# Nanobody variants against an AraC-family regulator

The target is an AraC-family transcriptional regulator from Eubacteriales.

Target sequence: MAIFVASGATAGMSMEVFEAMQFISRNVCEPIRVGDVAEAIHKSRSYLTKKFKQELGFEVSSFIMRCKLEEAKSLLTYTDKSLSEISSYLCFSSQAYFQNVFKKQQKITPLQYRKTTQILN

Starting nanobody, numbered sequentially rather than by an antibody scheme: QVQLAESGGGLVQPGGSLRLSCSASGGFDGTLIMGWYRQAPGKQRELVASIGLVLREVTNYADSVKGRFTISRDNVEKRVYLEMNNLKPEDTAVYYCNAIRPGRDYWGQGTQVTVSS

The predicted pose of the binder on its target:
């Protein structure tokens, strides 16, 4: 299953939202805020927030978090970085916060995820 | 790690049709956007069409291809397609499949599309 699963009818995506998604995807290791994304696409924060929610169904901040968690899954699978190192690399405020949001999304802890995916590798 | 494999390029006459296909090893897991870009000799690579794989399926098309090209996906076969109709000589280019996922982008090797009499 993809990180985000499309449902319903296909809709158009503006170039600005496409560019915002690219920026977020390429900068998951940075402390990105909504204002940084807006600046990158040369639009106001208000414009970005409205268009992003309208077209993708996500708040920009929620999308940033989900992208960071997807990269965390890759780091857990393909590296031996500690949870502290992953949390710091992805600019989470603390390792505890990282573990909590990861478990909320994935339903298992980061260590459980690592054990499962590295054994299969 | 995602490997992209393209197929469907070739030589066609103006007004003709081609269907490009792109498969991703391991499917679409973690992928935000799949897309097709093209590059003609001496020109920069440009976006042709993209399809977002988020809460809803969203597409974007370059103005020059709207109404003639359609991007679509097949979740069962884990493929993305570009249906190209009413092809014109200016569509001649190498077409690249692209997958954007958090932390990295993936590119295919490219497939040549040539539209000539």
């Amino acid at each position: 299953m993809a990180i985000f699963v499309a449902s319903g009818a296909t809709a158009g995506m503006s170039m600005e939202v496409f560019e915002a998604m690219q920026f977020i995807s390429r900068n998951v290791c940075e402390p990105i805020r909504v204002g940084d994304v807006a600046e990158a696409i040369h639009k106001s924060r208000s414009y970005l927030t409205k268009k992003f929610k309208q077209e993708l169904g996500f708040e920009v901040s929620s999308f940033i978090m989900r992208c960071k968690l997807e990269e965390a899954k890759s780091l857990l699978t393909y590296t031996d970085k500690s949870l502290s190192e992953i949390s710091s690399y992805l600019c989470f405020s603390s390792q505890a916060y990282f573990q909590n949001v990861f478990k909320k999304q994935q339903k298992i802890t980061p260590l459980q995820y690592r054990k499962t995916t590295q054994i299969l590798n | 790690q995602v490997q992209l494999a393209e197929s469907g390029g070739g030589l066609v006459q103006p007004g003709g049709s081609l269907r490009l296909s792109c498969s991703a090893s391991g499917g679409f897991d973690g992928t935000l956007i799949m897309g097709w870009y093209r590059q003609a000799p001496g020109k920069q690579r440009e976006l042709v069409a993209s399809i977002g794989l988020v809460l809803r399926e969203v597409t974007n098309y370059a103005d020059s291809v709207k109404g003639r090209f359609t991007i679509s996906r097949d979740n069962v076969e884990k493929r993305v397609y570009l249906e190209m109709n009413n092809l014109k000589p200016e569509d001649t280019a190498v077409y690249y499949c692209n997958a954007i996922r958090p932390g990295r982008d993936y590119w295919g090797q490219g497939t040549q599309v040539t539209v000539s009499s």

All structures and binding effects described here are computed, and none has been measured.

1. Is I100P predicted to harm or help the complex, with the starting nanobody as the reference? Result: neither, so the reference stays. In CDR3, Ile100 lies against the target's Gln22, and proline also reaches Ser25 and Arg26. The binder's Arg101 loses its bonds to the target's Ser25 and Glu70, so gains and losses may cancel.

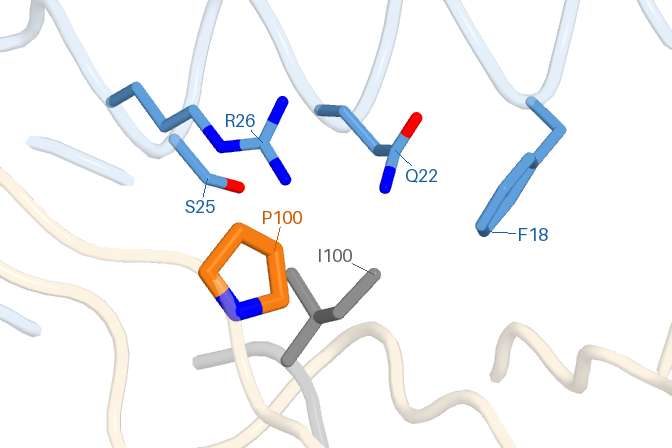
I100P beside the target's Phe18, Gln22, Ser25 and Arg26, with the old side chain gray, the new one orange and target residues blue. The close-ups each come from a single predicted structure, whose polar contacts are dashed; the description keeps to bonds found in a majority of the models.

2. Is L32Y+L55I expected to strengthen, weaken or preserve binding? Result: it weakens it, by this estimate. In CDR1, Tyr32 keeps leucine's contacts with the target's Phe63 and Cys67 and adds Arg66. In CDR2, Ile55 keeps the target's Phe58 but loses Gly57. Tyrosine's bulk or isoleucine's branching could be responsible, and this pair cannot separate them.

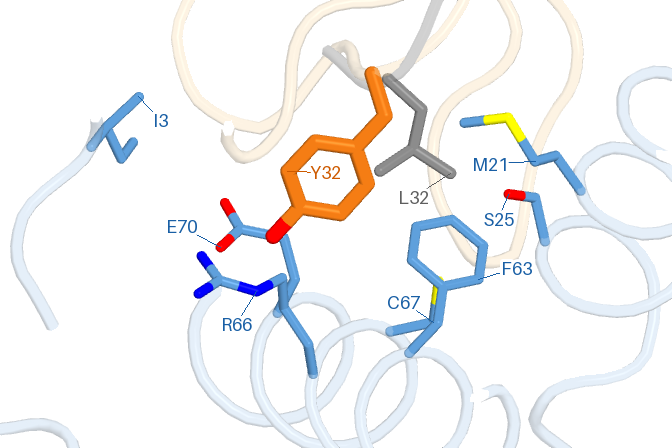
L32Y with the target's Met21, Phe63, Arg66 and Cys67.

3. Should L55H go forward into affinity maturation? Result: no, predicted binding falls sharply. Histidine still meets the target's Phe58 but leaves Gly57, and the binder's Glu57 loses its hydrogen bond to the target's Thr10. A polar ring probably suits this hydrophobic spot less well than leucine.

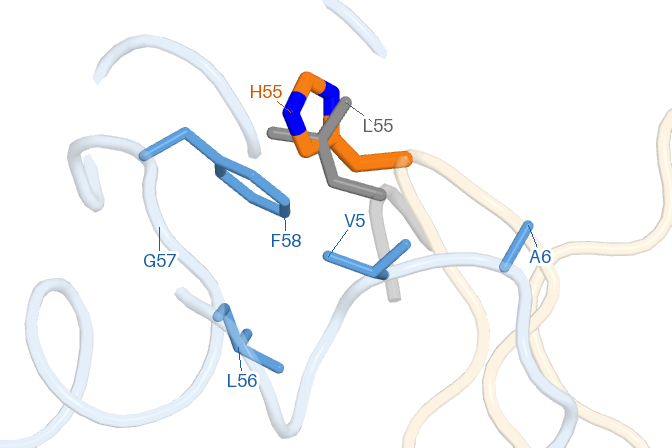
L55H near the target's Leu56, Gly57 and Phe58.

4. Is T59L+P102K predicted to bind better than, worse than or the same as the reference? Result: about the same, and it is not kept. CDR2's Thr59 forms backbone hydrogen bonds with the target's Ala11 and Met13, whereas leucine only brushes that segment. In CDR3, Lys102 trades proline's packing against the target's Cys67 and Glu70 for a backbone hydrogen bond to Glu71. The whole pose shifts, which makes either replacement hard to judge.

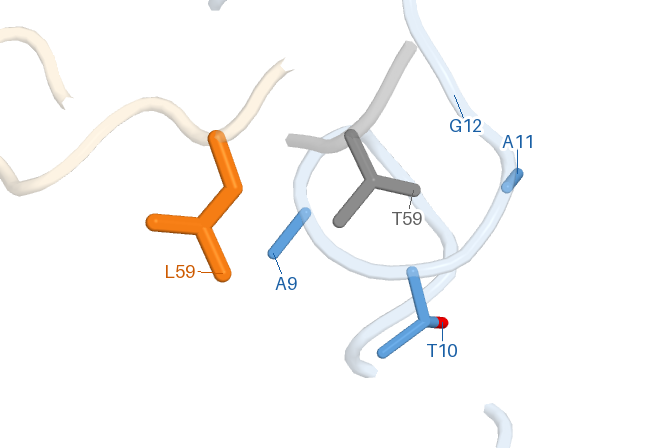
T59L alongside the target's Ala9, Thr10, Ala11 and Gly12.

5. With G103L+D105E swapped in, does the modelled binder hold the target any differently? Result: yes, it holds on better, and this variant becomes the reference. Both positions are in CDR3. Leu103 keeps glycine's backbone hydrogen bond to the target's Ser25 and adds side-chain contact with Arg26, Val28, Cys29 and Glu71. Glu105 preserves the salt bridge to the target's Arg26, and the binder's Asp29 gains one to Lys73. Covering more surface is a plausible benefit, though the replacements share the credit here.

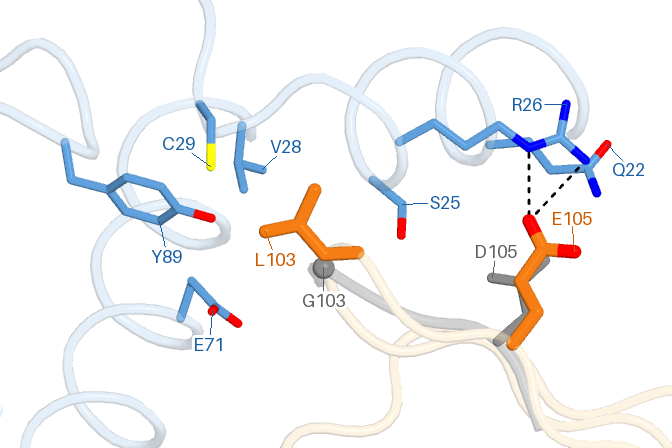
G103L+D105E with the target's Ser25, Arg26, Val28, Cys29 and Glu71.

6. Is G30R harmful or helpful to the modelled complex? Result: harmful. CDR1's Gly30 only grazes the target's Glu70, while arginine forms a hydrogen bond to Ser74. However, the binder's Asp29 loses its salt bridge to the target's Lys73, and its Leu32 leaves Ser25. The loop may need glycine's small size or flexibility.

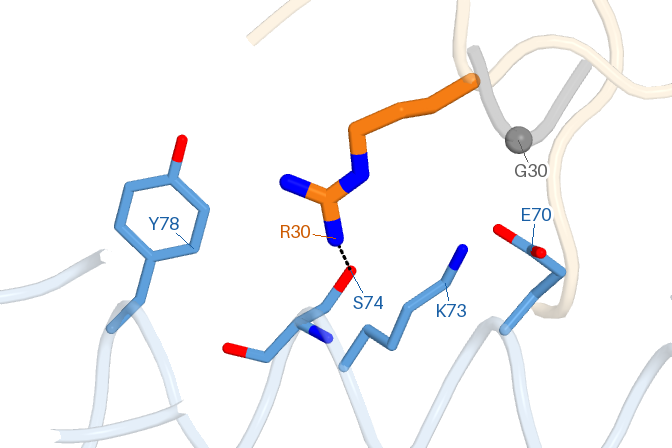
G30R near the target's Glu70, Lys73, Ser74 and Tyr78.

7. What is the best estimate of how L55M affects binding? Result: it preserves it, and the reference is unchanged. Methionine rests against the target's Phe58 and, like histidine, loses Gly57. That suggests hydrophobic character matters more here than the Gly57 contact.

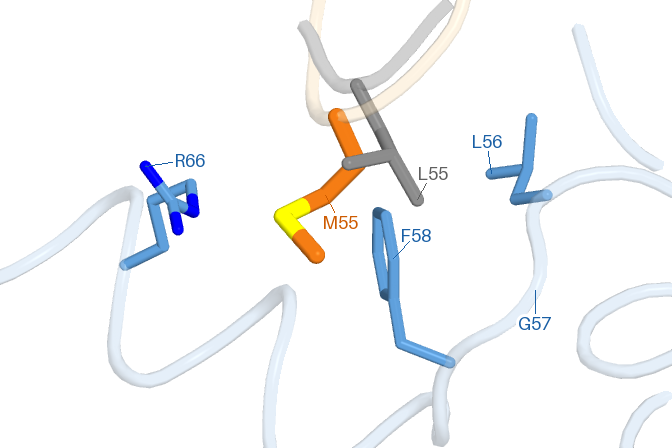
L55M beside the target's Leu56, Gly57, Phe58 and Arg66.

8. Does L103E merit a place in the next round? Result: no, predicted binding is far worse. The variant has no reliable modelled position on the target, so its contacts cannot be read. Replacing leucine with a negative charge beside the target's Val28, Cys29 and acidic Glu71 would plausibly bring both repulsion and a cost in shedding water.

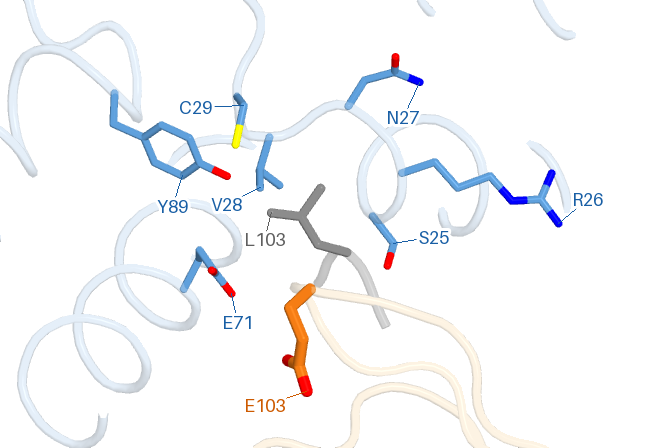
L103E, laid onto the earlier design's pose, near the target's Ser25, Val28, Cys29 and Glu71.

9. How does L32Q+R104K compare with the reference in predicted binding? Result: far worse. Gln32 gives up leucine's contacts with the target's Ser25, Phe63 and Cys67 and only skims Glu70. CDR3's Lys104 retains arginine's salt bridge to the target's Glu71. The lost packing makes position 32 the likelier cause, although lysine is not cleared.

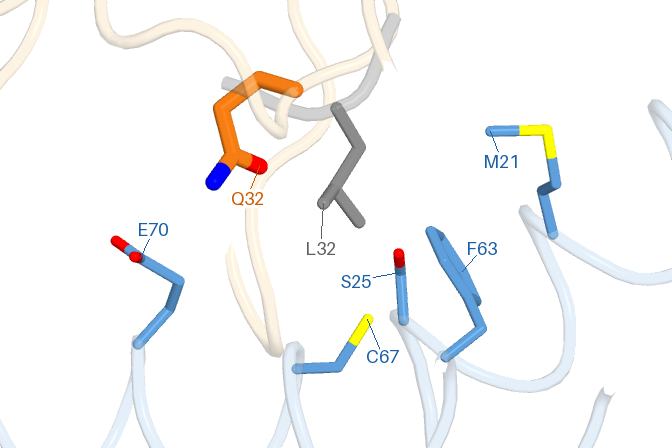
L32Q with the target's Ser25, Phe63, Cys67 and Glu70.

10. Does L32T change the binder's expected hold? Result: yes, it loses hold. Threonine makes no lasting contact with the target, and the salt bridge from the binder's Asp29 to the target's Lys73 disappears. A short, polar side chain seems unable to stand in for leucine against the target's Phe63 and Cys67.

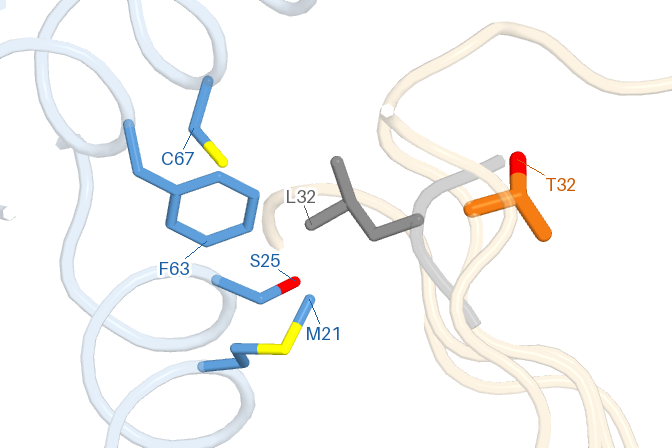
L32T facing the target's Met21, Ser25, Phe63 and Cys67.

11. Is L103M predicted to help or harm the complex? Result: it is roughly neutral, and leucine stays. Methionine keeps the backbone hydrogen bond to the target's Ser25 and the contacts with Val28, Cys29 and Glu71, though not Arg26. Another hydrophobic side chain of similar size apparently serves as well.

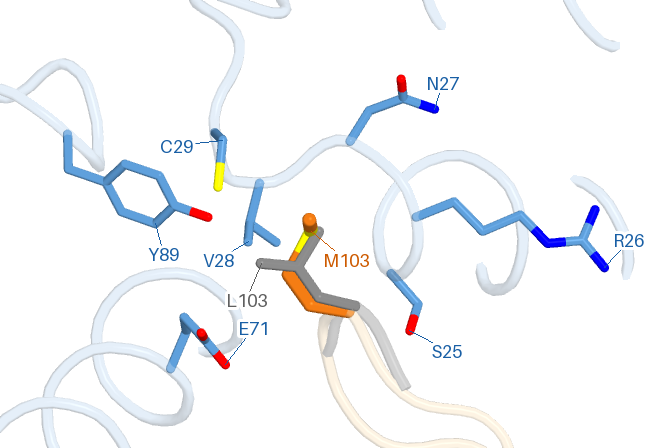
L103M with the target's Ser25, Arg26, Val28, Cys29 and Glu71.

12. Would L55F+L103G strengthen, weaken or preserve computed binding? Result: it weakens it. Phe55 keeps the target's Phe58 and exchanges Gly57 for Arg66. Gly103 retains only the backbone hydrogen bond to the target's Ser25, and the binder's Asp29 again parts from Lys73. Losing the side chain at 103 is a likely cost, but this pair does not isolate it.

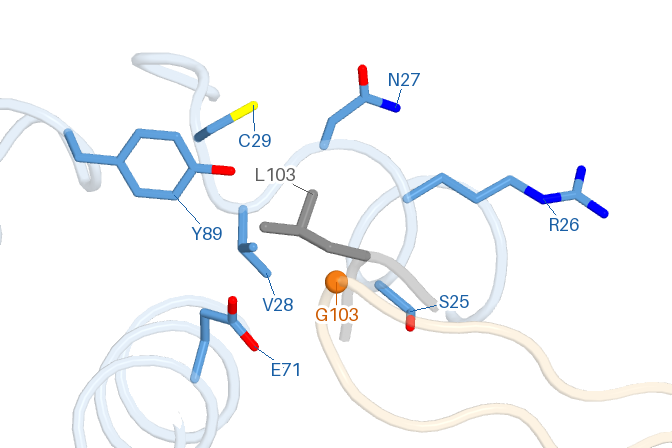
L103G near the target's Ser25, Arg26, Val28, Cys29 and Glu71.

13. Should G30R+E105D be carried into maturation? Result: no, it is predicted to undermine binding severely. Arg30 makes only glancing contact around the target's Lys73 and Ser74, and the binder's Asp29 loses its salt bridge. Asp105 still pairs with the target's Arg26. The drop exceeds that of G30R alone, hinting that glutamate is preferable at 105, though the contacts there do not show why.

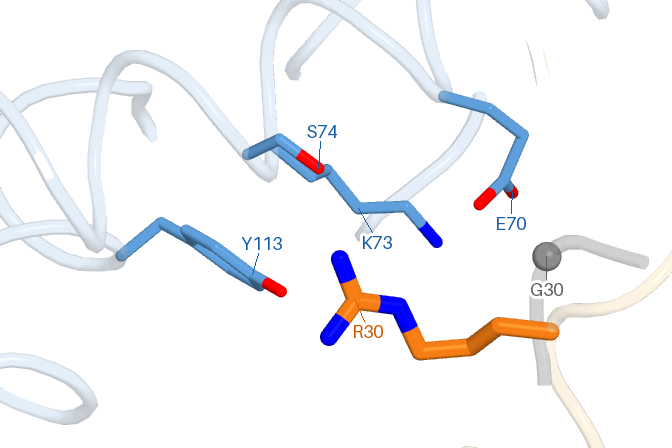
G30R with the target's Glu70, Lys73, Ser74 and Tyr113.

14. Is E57K better, worse or the same for predicted binding? Result: worse. The binder's Glu57, in CDR2, hardly reaches the target's Ala9, and lysine only brushes Ala9 and Thr10. The binder's Leu55 loses the target's Gly57, but that loss is harmless in L55M. The contacts do not explain why this charge reversal hurts.

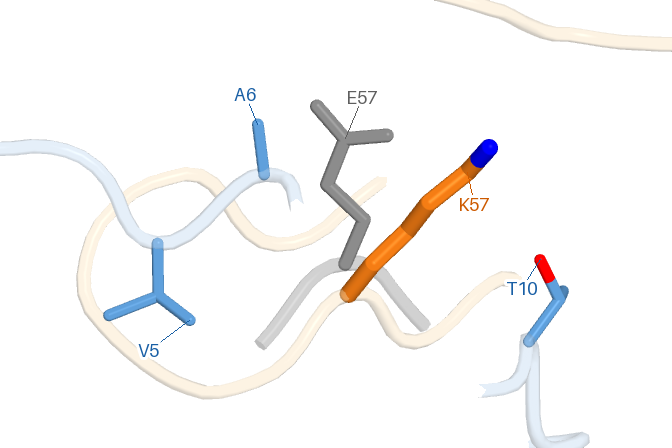
E57K near the target's Val5, Ala6 and Thr10.

15. If V54L+R101I is introduced, does the modelled grip change? Result: yes, it loosens greatly. CDR2's Val54 sits against the target's Phe58, Phe63 and Arg66, but leucine finds no stable contact. CDR3's Ile101 keeps the backbone hydrogen bond to the target's Ser25. Leucine may fit poorly despite being hydrophobic, or the loss of arginine's charge may matter.

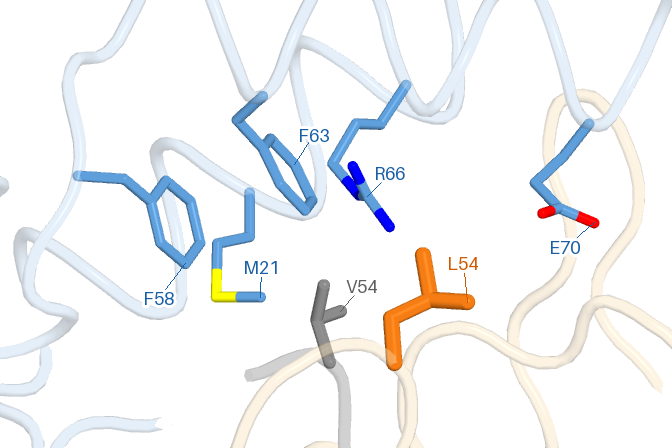
V54L with the target's Met21, Phe58, Phe63 and Arg66.

16. Does the prediction make I100Q harmful or helpful? Result: neither, and isoleucine stays. Glutamine keeps the contact with the target's Gln22 and adds a hydrogen bond to it. That bond may merely replace bonds to water. With proline also neutral earlier, position 100 appears tolerant.

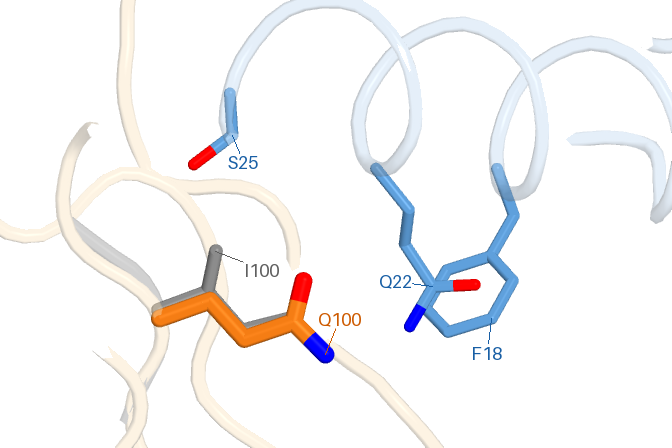
I100Q beside the target's Phe18, Gln22 and Ser25.

17. What does G52L do to estimated binding? Result: it strengthens it, and this variant becomes the reference. CDR2's Gly52 scarcely meets the target's Met13, whereas leucine settles against Met21 and Phe58. The binder's Leu55 gains the target's Phe63 and Arg66, while its Leu32 loses Ser25 and Phe63. The new side chain probably fills a hydrophobic gap that glycine leaves open.

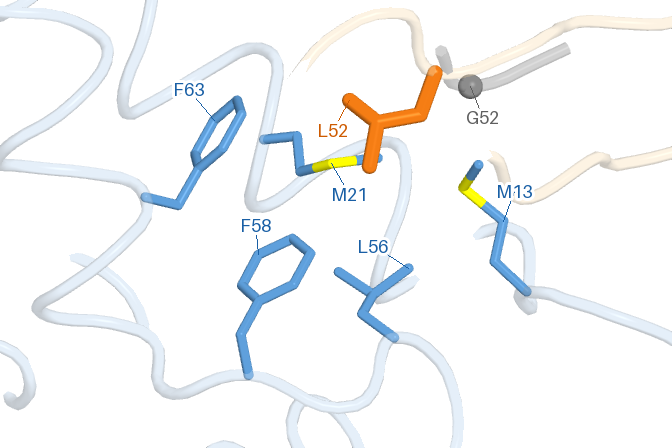
G52L among the target's Met13, Met21, Leu56, Phe58 and Phe63.

18. Should L55F advance to the next round? Result: it is optional, since predicted binding is about unchanged, and leucine is retained. Phenylalanine keeps the target's Phe58, Phe63 and Arg66 and adds Ser62, while the binder's Arg56 leaves Phe58. This tolerance points toward Gly103 as the liability in variant 12, although the reference has since changed.

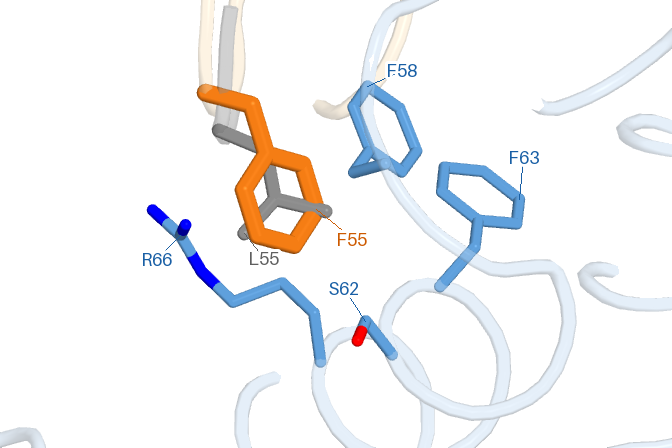
L55F with the target's Phe58, Ser62, Phe63 and Arg66.

19. Is L32Y+T59L expected to bind better than, worse than or the same as the reference? Result: far worse. Tyr32 exchanges the target's Cys67 for Met21, Phe63 and Ser25, forming a hydrogen bond to the serine. Leu59 loses the backbone hydrogen bond to the target's Met13, and the binder's Leu47 and Ser50 leave Met15 and Phe18. Both variants containing Tyr32 fare poorly, while Leu59 also appears in a neutral one, but neither replacement is tested alone.

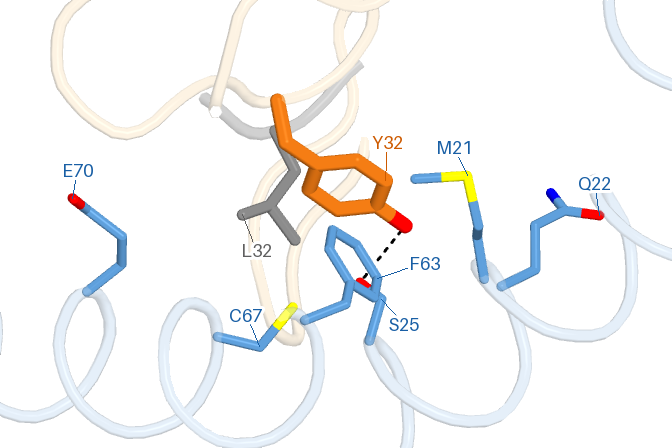
L32Y near the target's Met21, Ser25, Phe63 and Cys67.

The best design overall is variant 17, which carries G52L+G103L+D105E. It is predicted to bind far better than the starting nanobody, with a confidently modelled interface.

Final sequence: QVQLAESGGGLVQPGGSLRLSCSASGGFDGTLIMGWYRQAPGKQRELVASILLVLREVTNYADSVKGRFTISRDNVEKRVYLEMNNLKPEDTAVYYCNAIRPLREYWGQGTQVTVSS

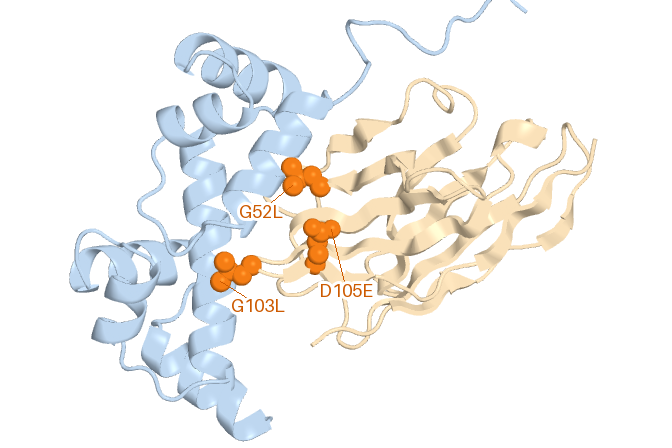
The final complex, with the target pale blue, the binder pale orange and side chains that differ from the start as orange spheres.

The predictions favor hydrophobic side chains at two patches. At the target's Met21, Phe58 and Phe63, the binder does well with leucine at 52 and leucine, methionine or phenylalanine at 55. At the target's Val28 and Cys29, it does well with leucine or methionine at 103. The binder's Leu32 against the target's Cys67 is worth keeping, as are its Ile33 and framework Leu47 against Phe18.

Polar contacts surround these patches. The binder's Thr59 forms a backbone hydrogen bond to the target's Met13, and its Arg101 and Leu103 do so to Ser25. Its Asp29 and Arg104 pair with the target's Lys73 and Glu71. Glutamate is tentatively favored at 105, although its salt bridge is not evident in the final model, and position 100 is permissive.

The predictions disfavor arginine at 30, threonine at 32, histidine at 55, lysine at 57 and glutamate at 103. Tyrosine or glutamine at 32, leucine at 54 and a return to glycine at 103 are also suspect, though tested only in pairs.